# Fitting a nanobody to the Urm1 surface, edit by edit

The patch of target covered here is a mixed one: strands and loops, with a short piece of helix at the edge. It puts oily side chains next to acidic ones, so a binder has to satisfy both. The target is ubiquitin-related modifier 1 (Urm1) from *Nosema bombycis*, a member of a family of small ubiquitin-like proteins. The binder is a nanobody of 124 residues.

Nothing here was measured in a lab: the structures and the binding outcomes are all computational predictions.

Target, Urm1: MLVKFSGASNEELNRTPLVLPNSFKKIKDLFEFLSKEHPETRESFLEVDGRVKDGTLVIVDDQDWELLGSEEYELKGEDIILISSLHGG

Starting nanobody: QVQLVESGGGSVQAGGSLRLSCAASGSVSSLKSMAWFRQAPGKGREGVAVINRGTSYADAVKGRFTISQDNAKNTLYLQMNSLKPEDTAMYYCAANTVLLSLRRAFIEQFLSYWGQGTQVTVSS

Residue numbers simply count along each chain as shown, not by an antibody numbering scheme.

On the target, the oily part includes Leu57, Ile59, Leu67 and Ile83, and the acidic part is Asp62, Asp64 and Glu66. Most of the starting binder's contacts come from its third loop, CDR3. Leu99 pairs backbone to backbone with Asp62 and Asp64, Leu100 and Phe110 sit on Leu57, and Arg103 and Arg104 face the acids. From CDR1, Lys32 forms a salt bridge with Asp62. This design is the first running best.

## Leucine 99 to lysine, phenylalanine 110 to leucine

Both positions are in CDR3. The binder's Leu99 makes backbone hydrogen bonds with Asp62 and Asp64 and lies against Gln63 and Leu67, while Phe110 covers Leu57 and Ser85.

Scored as a pair. Predicted verdict: a large loss, so the starting design remains the running best. The model offers no trustworthy placement for the variant, so its new contacts are unknown. One possible factor is that leucine lacks the aromatic ring phenylalanine lays over Leu57.

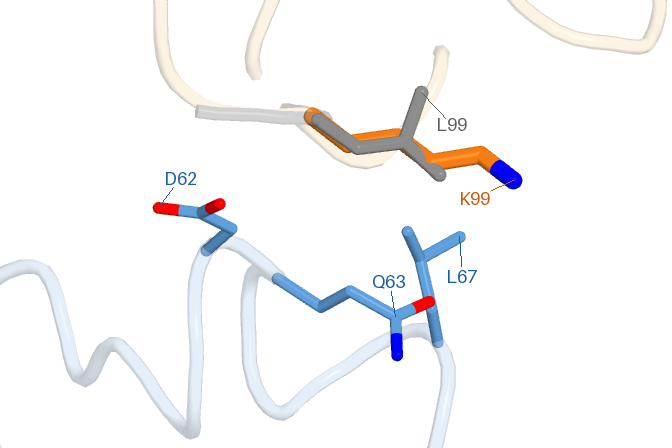
Close-up of leucine 99 to lysine, with the target's Asp62, Gln63 and Leu67 in blue, the old side chain in gray and the new one in orange. The close-ups each come from a single predicted structure, whose polar contacts are dashed; the text goes by what most predictions agree on, which may be fewer bonds.

## Valine 98 to proline, glutamine 109 to histidine

These edits sit near opposite ends of the contacting stretch of CDR3. Val98 rests on the target's Ile59 and Gln63, and Gln109 on Ser85.

The variant is predicted to lose affinity, and by a wide margin; the running best is unchanged. Again the pose is too uncertain to read contacts from. Proline restricts the backbone, which may not suit this loop, but the histidine edit could matter as well.

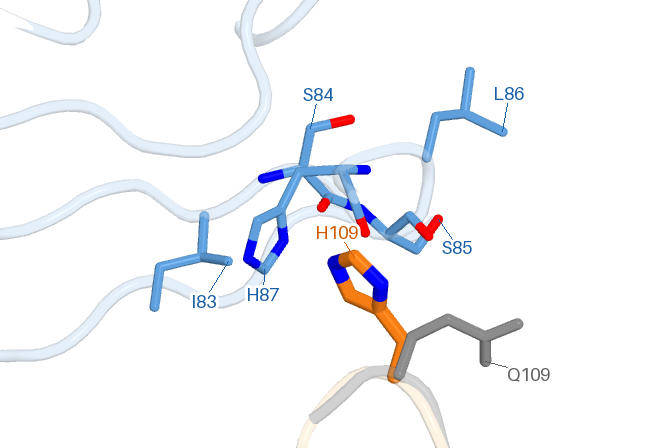
Close-up of glutamine 109 to histidine, laid onto the earlier design's pose, near the target's Ile83, Ser84, Ser85, Leu86 and His87.

## Leucine 99 to isoleucine, leucine 100 to threonine

Leu99 holds the backbone hydrogen bonds with Asp62 and Asp64 and touches Gln63 and Leu67. Its neighbor Leu100 sits on the target's Leu57.

This variant's affinity probably sinks far below the running best, which stays as it was. No reliable interface is modelled for it. Threonine is smaller and more polar than leucine, so it is likely a poorer partner for Leu57; the isoleucine edit can't be judged separately.

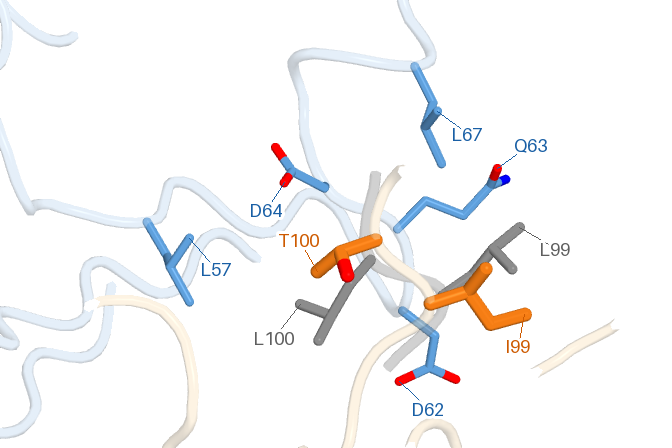
Close-up of leucine 99 to isoleucine and leucine 100 to threonine, with the target's Leu57, Asp62, Gln63, Asp64 and Leu67.

## Serine 101 to threonine, phenylalanine 110 to tryptophan

Ser101 hydrogen-bonds to Asp64 through its backbone, and to Asp64 and Glu66 through its side chain. Phe110 lies on the target's Leu57 and Ser85.

Scored together. Predicted verdict: a gain, and this variant becomes the running best. Trp110 now reaches Ile83 as well as Leu57 and Ser85. Thr101 gives up the hydrogen bonds and rests on Leu67 instead, and a few contacts from Lys32, Leu100 and Arg104 weaken or vanish. The larger aromatic surface of tryptophan is the likelier source of the gain, though the pair was not split.

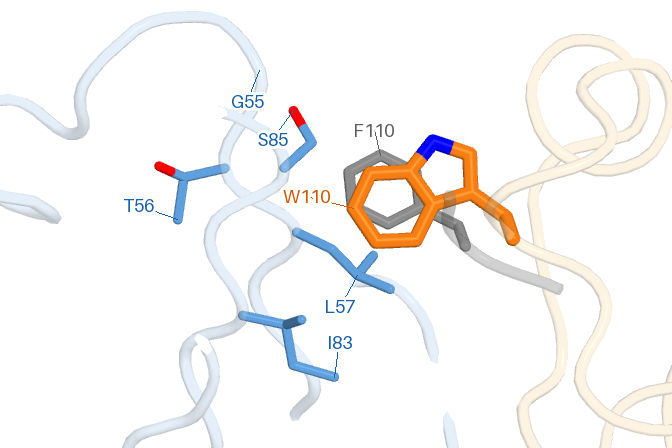
Close-up of phenylalanine 110 to tryptophan, with the target's Gly55, Thr56, Leu57, Ile83 and Ser85.

## Leucine 100 to methionine, glutamine 109 to glutamate

In the new running best, both old residues make only light contact: Leu100 with Leu57, Asp64 and Leu67 of the target, and Gln109 with Ser85.

The variant is predicted to lose a great deal of affinity, and the running best is kept. Its pose can't be relied on. Nor do the earlier contacts explain so large a drop, since methionine is oily like leucine and Gln109 had little to lose.

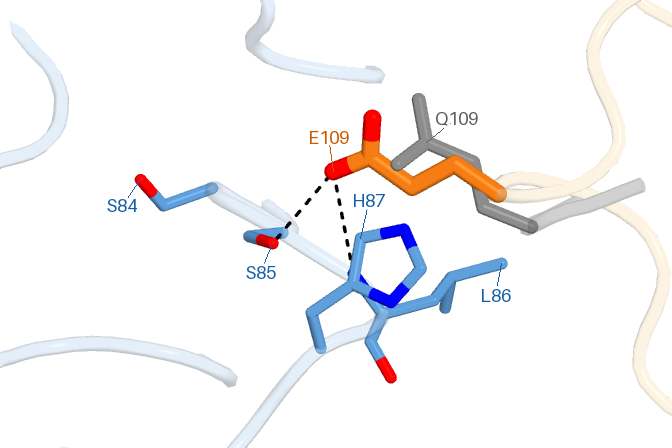
Close-up of glutamine 109 to glutamate, with the target's Ser84, Ser85, Leu86 and His87.

## Arginine 53 to glycine, arginine 104 to proline

Arg53, in CDR2, lightly touches the target's Gln63. Arg104, in CDR3, lies on Leu57 and forms salt bridges with Asp64 and Glu66.

The variant's affinity probably falls far below the running best, which carries on unchanged. No dependable contacts can be given for it. A plausible reason is that proline has no polar side chain to offer Asp64 and Glu66, but the loss of Arg53 is mixed into the same result.

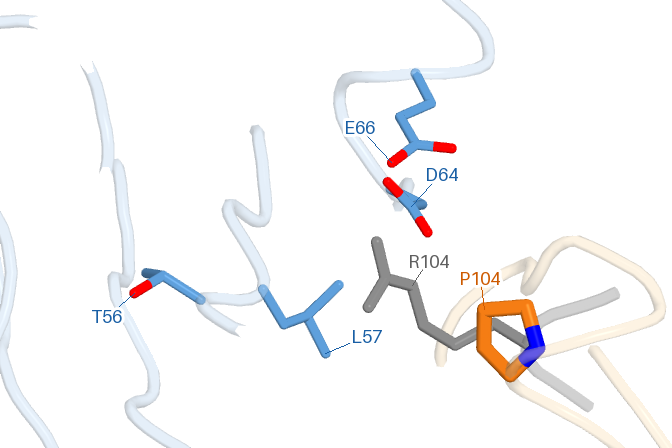
Close-up of arginine 104 to proline, laid onto the earlier design's pose, with the target's Thr56, Leu57, Asp64 and Glu66.

## Threonine 101 to serine, arginine 104 to asparagine

The first edit restores the residue the starting design had at 101. Thr101 touches only the target's Leu67, while Arg104 covers Leu57 and makes salt bridges with Asp64 and Glu66.

Scored as a pair. Predicted verdict: a large gain, and this is the new running best. Ser101 recovers its backbone hydrogen bond to Asp64 and its side-chain hydrogen bonds to Asp64 and Glu66, and it sits against Glu66 and Leu67. Asn104 trades the salt bridges for a hydrogen bond to Asp64, and Leu100 settles more firmly on Leu57. The recovered hydrogen bonds may outweigh the lost charge pairs, but the two edits can't be credited separately.

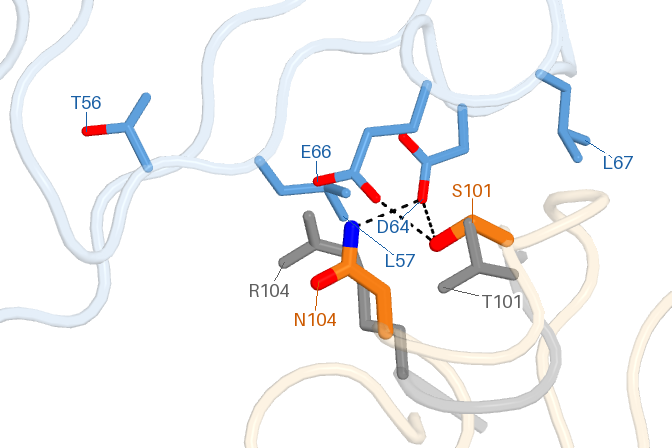
Close-up of threonine 101 to serine and arginine 104 to asparagine, with the target's Thr56, Leu57, Asp64, Glu66 and Leu67.

## Leucine 99 to tyrosine, arginine 103 to leucine

Leu99 pairs with the backbone of Asp62 and Asp64 and rests on Gln63 and Leu67. Arg103 forms a salt bridge with the target's Glu66.

The variant is predicted to lose affinity heavily, leaving the running best in place. Tyr99 keeps the backbone pairing but no longer reaches Leu67, and Leu103 has no lasting contact with the target. Arg53 gains a hydrogen bond to Gln63, while Lys32 loses its salt bridge with Asp62. Leucine's lack of charge, which leaves Glu66 without its partner, is a likely contributor.

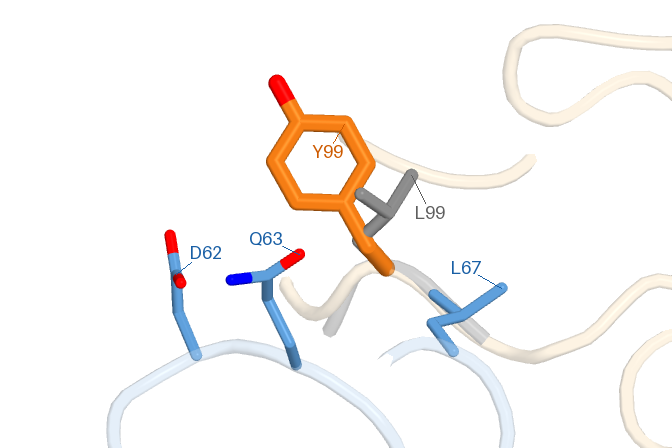
Close-up of leucine 99 to tyrosine, with the target's Asp62, Gln63 and Leu67.

## Leucine 100 to asparagine, serine 101 to leucine

Leu100 sits on the target's Leu57. Ser101 makes its backbone and side-chain hydrogen bonds to Asp64, another from its side chain to Glu66, and touches Leu67.

This variant's affinity probably drops far below the running best, which remains. The modelled interface is too unsure to describe. The polarity looks reversed: asparagine would face an oily leucine, and leucine can't replace serine's side-chain hydrogen bonds to the acids.

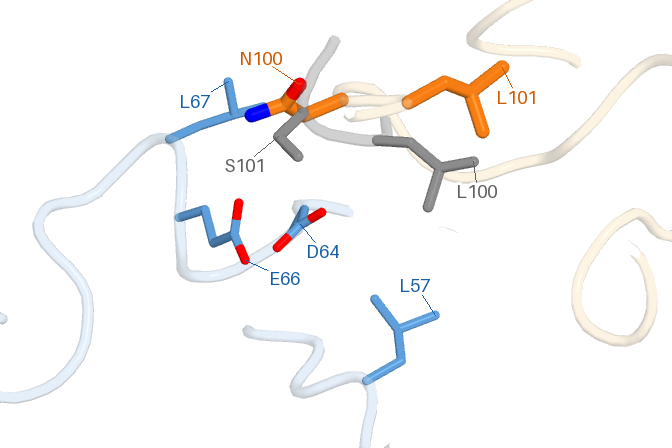
Close-up of leucine 100 to asparagine and serine 101 to leucine, laid onto the earlier design's pose, with the target's Leu57, Asp64, Glu66 and Leu67.

## Leucine 99 to histidine, arginine 103 to lysine

Leu99 contributes the backbone pairing with Asp62 and Asp64 plus contact with Gln63 and Leu67. Arg103 holds the salt bridge with Glu66.

Scored together. Predicted verdict: a loss, plain but not among the largest, so the running best stands. Lys103 keeps the salt bridge, as its positive charge would suggest. His99 keeps the backbone pairing and Gln63 but not Leu67, and Lys32 loses its salt bridge with Asp62. That missing charge pair may account for part of the drop.

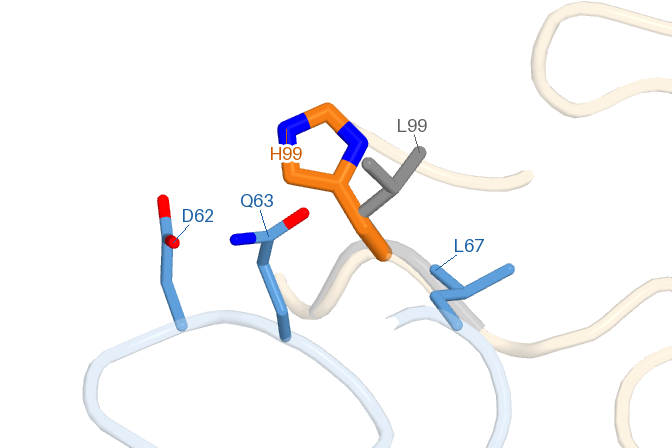
Close-up of leucine 99 to histidine, with the target's Asp62, Gln63 and Leu67.

## Serine 101 to arginine, tryptophan 110 to serine

Ser101 hydrogen-bonds to Asp64 and Glu66 and rests on Glu66 and Leu67. Trp110 spreads over Gly55, Thr56, Leu57, Ile83, Ser84 and Ser85 of the target.

The variant is predicted to lose much of its affinity, and the running best holds. Arg101 does form a salt bridge with Glu66 and keeps the backbone hydrogen bond to Asp64. Ser110, however, is left with only a faint contact with Leu57. The lost aromatic surface is the likeliest reason, as serine is far too small to cover the same area.

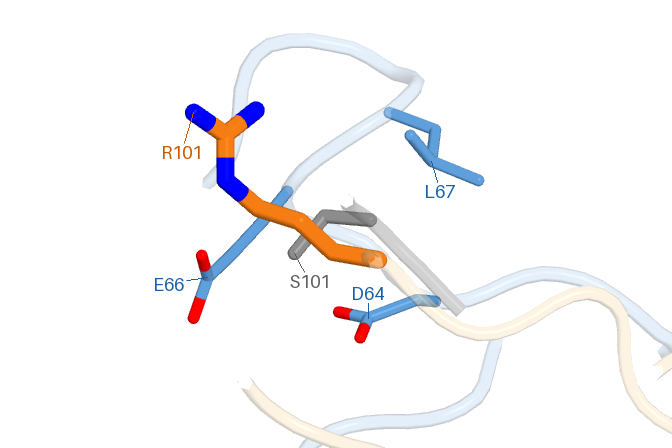
Close-up of serine 101 to arginine, with the target's Asp64, Glu66 and Leu67.

## Serine 101 to aspartate, asparagine 104 to serine

Ser101 hydrogen-bonds to the target's Asp64 and Glu66, and Asn104 adds its own hydrogen bond to Asp64.

The variant's affinity probably ends up far below the running best, which is retained. There is no pose firm enough to list contacts from. Aspartate would bring a negative charge toward two target acids, so repulsion is a reasonable suspect.

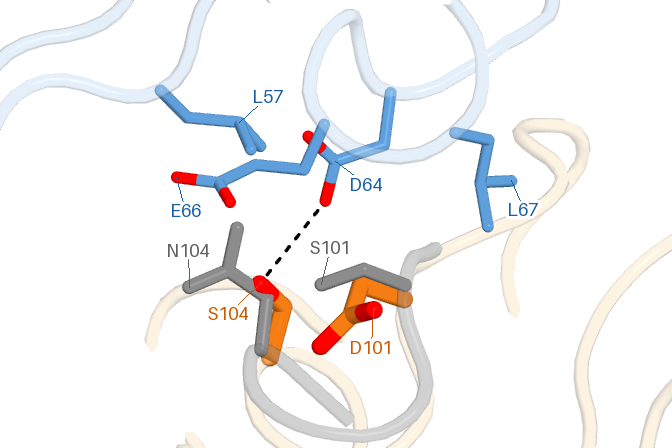
Close-up of serine 101 to aspartate and asparagine 104 to serine, with the target's Leu57, Asp64, Glu66 and Leu67.

## Arginine 103 to lysine, asparagine 104 to tyrosine

Arg103 pairs with the target's Glu66, and Asn104 hydrogen-bonds to Asp64.

Scored as a pair. Predicted verdict: a large loss, with no change to the running best. The new contacts can't be modelled with confidence. Lysine 103 kept its salt bridge in an earlier variant, so tyrosine 104 draws more suspicion, but the contacts don't settle it.

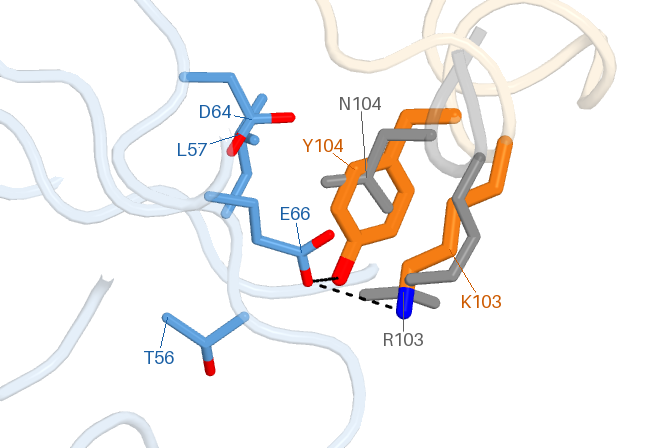
Close-up of arginine 103 to lysine and asparagine 104 to tyrosine, with the target's Thr56, Leu57, Asp64 and Glu66.

## Leucine 99 to phenylalanine, serine 101 to asparagine

Leu99 makes the backbone pairing and touches Gln63 and Leu67. Ser101 offers both backbone and side-chain hydrogen bonds to the target's acids.

The variant is predicted to lose affinity by a large margin, and the running best stays. Phe99 keeps the pairing and Gln63 but loses Leu67. Asn101 keeps its backbone hydrogen bond to Asp64 but not the side-chain ones, although Asn104 gains one to Glu66. The loss of serine's side-chain hydrogen bonds probably contributes.

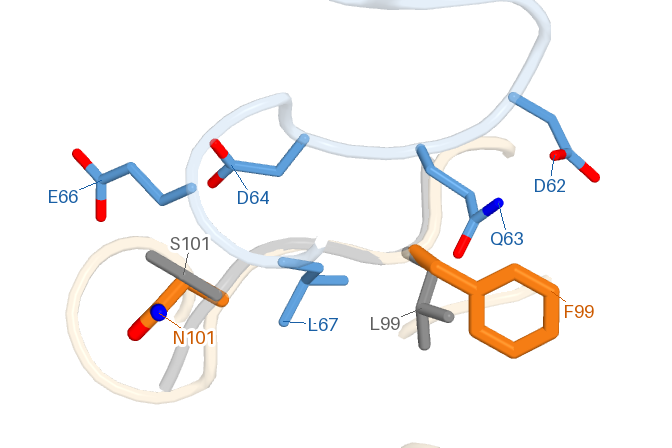
Close-up of leucine 99 to phenylalanine and serine 101 to asparagine, with the target's Asp62, Gln63, Asp64, Glu66 and Leu67.

## Leucine 99 to asparagine, asparagine 104 to histidine

Leu99 has its backbone pairing with Asp62 and Asp64 and its contacts with Gln63 and Leu67. Asn104 has its hydrogen bond to Asp64.

This variant's affinity probably stays level with the running best, which is not replaced. Asn99 keeps every contact leucine had and adds a hydrogen bond to Gln63. His104 keeps the hydrogen bond to Asp64 and also lies against Leu57, Asp64 and Glu66, while Val98 loses Gln63. The new polar contacts may roughly balance what leucine's oily side chain gave.

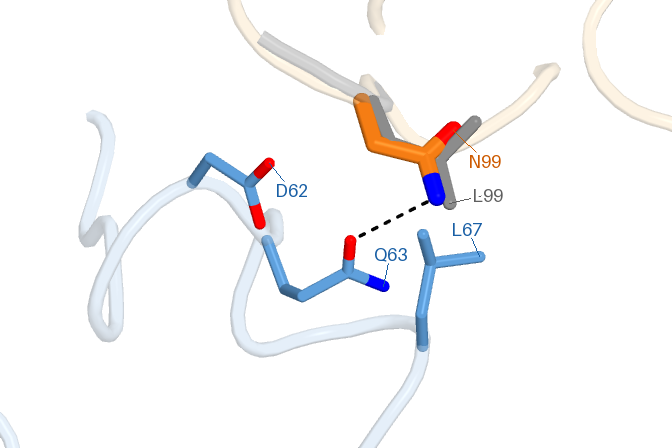
Close-up of leucine 99 to asparagine, with the target's Asp62, Gln63 and Leu67.

## Leucine 99 to valine, serine 101 to threonine

Leu99 pairs with the backbone of Asp62 and Asp64 and touches Gln63 and Leu67. Ser101 hydrogen-bonds to Asp64 and Glu66.

Scored together. Predicted verdict: a large loss, and the running best is kept. Val99 preserves all of leucine's listed contacts. Thr101 still touches Asp64, Glu66 and Leu67 but makes none of serine's hydrogen bonds, just as when threonine stood here before. That makes the 101 edit the likelier cause.

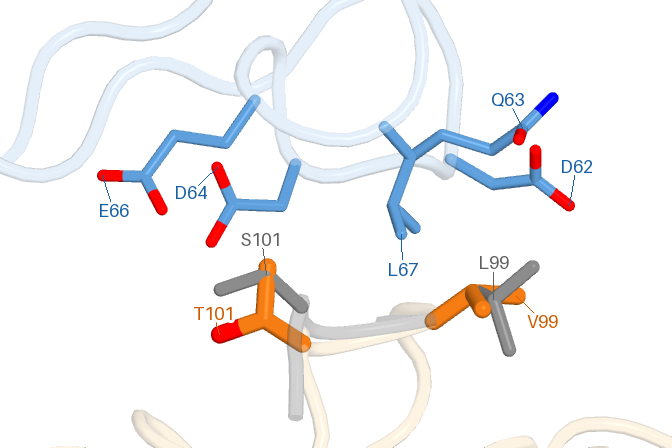
Close-up of leucine 99 to valine and serine 101 to threonine, with the target's Asp62, Gln63, Asp64, Glu66 and Leu67.

## Arginine 103 to tyrosine, asparagine 104 to leucine

Arg103 forms the salt bridge with the target's Glu66, and Asn104 the hydrogen bond to Asp64.

The variant is predicted to lose affinity severely, so the running best is unchanged. Its contacts can't be modelled reliably. Neither new side chain carries a positive charge to pair with Glu66, which is a probable part of the problem.

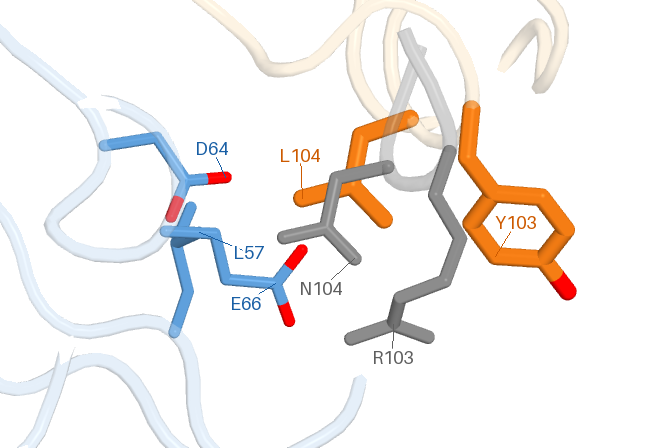
Close-up of arginine 103 to tyrosine and asparagine 104 to leucine, with the target's Leu57, Asp64 and Glu66.

## Leucine 100 to alanine, serine 101 to lysine

Leu100 rests on the target's Leu57, and Ser101 hydrogen-bonds to Asp64 and Glu66.

The variant's affinity probably sinks well below the running best, which remains. The pose is not dependable. Alanine is much smaller than leucine and would cover less of Leu57, a likely part of the cost; what lysine does is unclear.

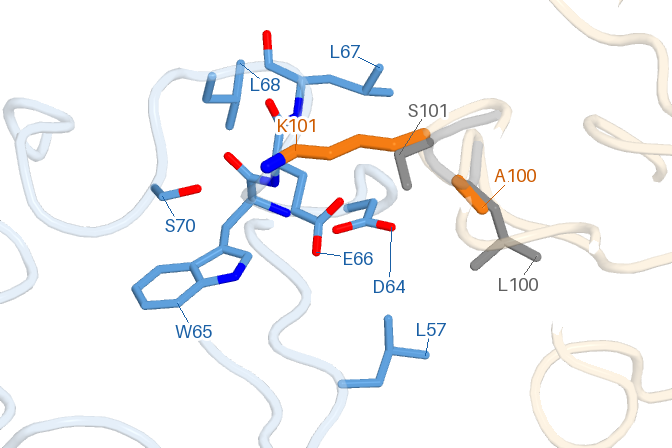
Close-up of leucine 100 to alanine and serine 101 to lysine, laid onto the earlier design's pose, with the target's Leu57, Asp64, Trp65, Glu66, Leu67, Leu68 and Ser70.

## Leucine 99 to phenylalanine, asparagine 104 to aspartate

Leu99 supplies the backbone pairing and touches Gln63 and Leu67, and Asn104 hydrogen-bonds to the target's Asp64.

Scored as a pair. Predicted verdict: a plain loss, and the running best stands. Phe99 keeps the pairing but not Leu67, and Lys32 loses its salt bridge with Asp62. Asp104 now sits close to Asp64 and Glu66, so repulsion between like charges is the likely reason.

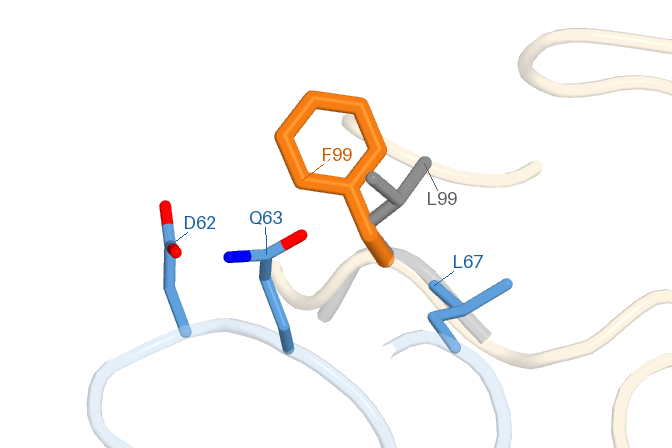
Close-up of leucine 99 to phenylalanine, with the target's Asp62, Gln63 and Leu67.

## The overall best

The best design is the variant that brought serine back at 101 and put asparagine at 104, on top of the earlier tryptophan 110. It differs from the start at just two positions, 104 and 110. It is predicted to bind far better than the start, with moderate confidence in its modelled interface.

Final nanobody: QVQLVESGGGSVQAGGSLRLSCAASGSVSSLKSMAWFRQAPGKGREGVAVINRGTSYADAVKGRFTISQDNAKNTLYLQMNSLKPEDTAMYYCAANTVLLSLRNAFIEQWLSYWGQGTQVTVSS

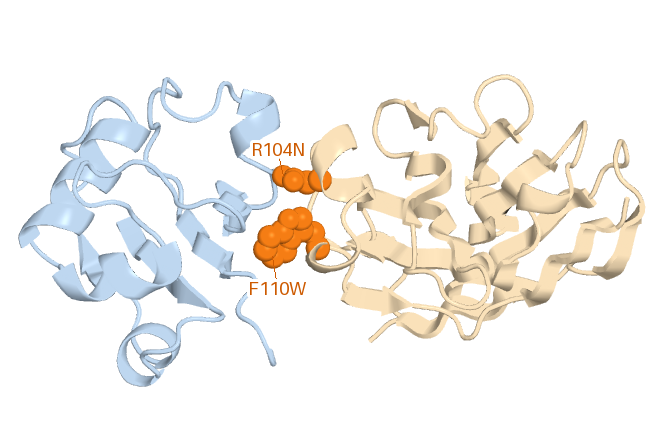
The whole final complex, target in pale blue and binder in pale orange, with the side chains that differ from the start as orange spheres.

## What this target wants from a binder

The predictions favor a CDR3 that alternates between oily and polar contacts. Every variant carried two edits, so these lessons are leanings rather than proofs.

At 110, they favor a broad aromatic side chain over Leu57, Ile83 and Ser85. Tryptophan is in the best design, while leucine and serine appear only in losing pairs. At 100, they favor leucine against Leu57; threonine, methionine, asparagine and alanine all came with large predicted losses.

At 101, small, polar serine looks best, since it can hydrogen-bond to both Asp64 and Glu66. Threonine was part of one improvement, but the return to serine was part of a larger one. At 103, a positive charge suits Glu66. Arginine is the safe choice: lysine can keep the salt bridge, but both pairs containing it lost.

At 104, the predictions favor a polar side chain without a negative charge. Asparagine is in the best design and histidine held level, but serine and tyrosine sat in losing pairs, so polarity alone is not enough. At 99, the backbone pairing with Asp62 and Asp64 survives many side chains. Leucine remains the reference, asparagine is a possible alternative, and tyrosine, histidine and phenylalanine all lost the contact with Leu67 in losing pairs.

Above all, avoid adding acids opposite Asp64 and Glu66, and be wary of proline at 98 or 104. Lys32 is worth keeping for its salt bridge with Asp62, though no edit tested it directly.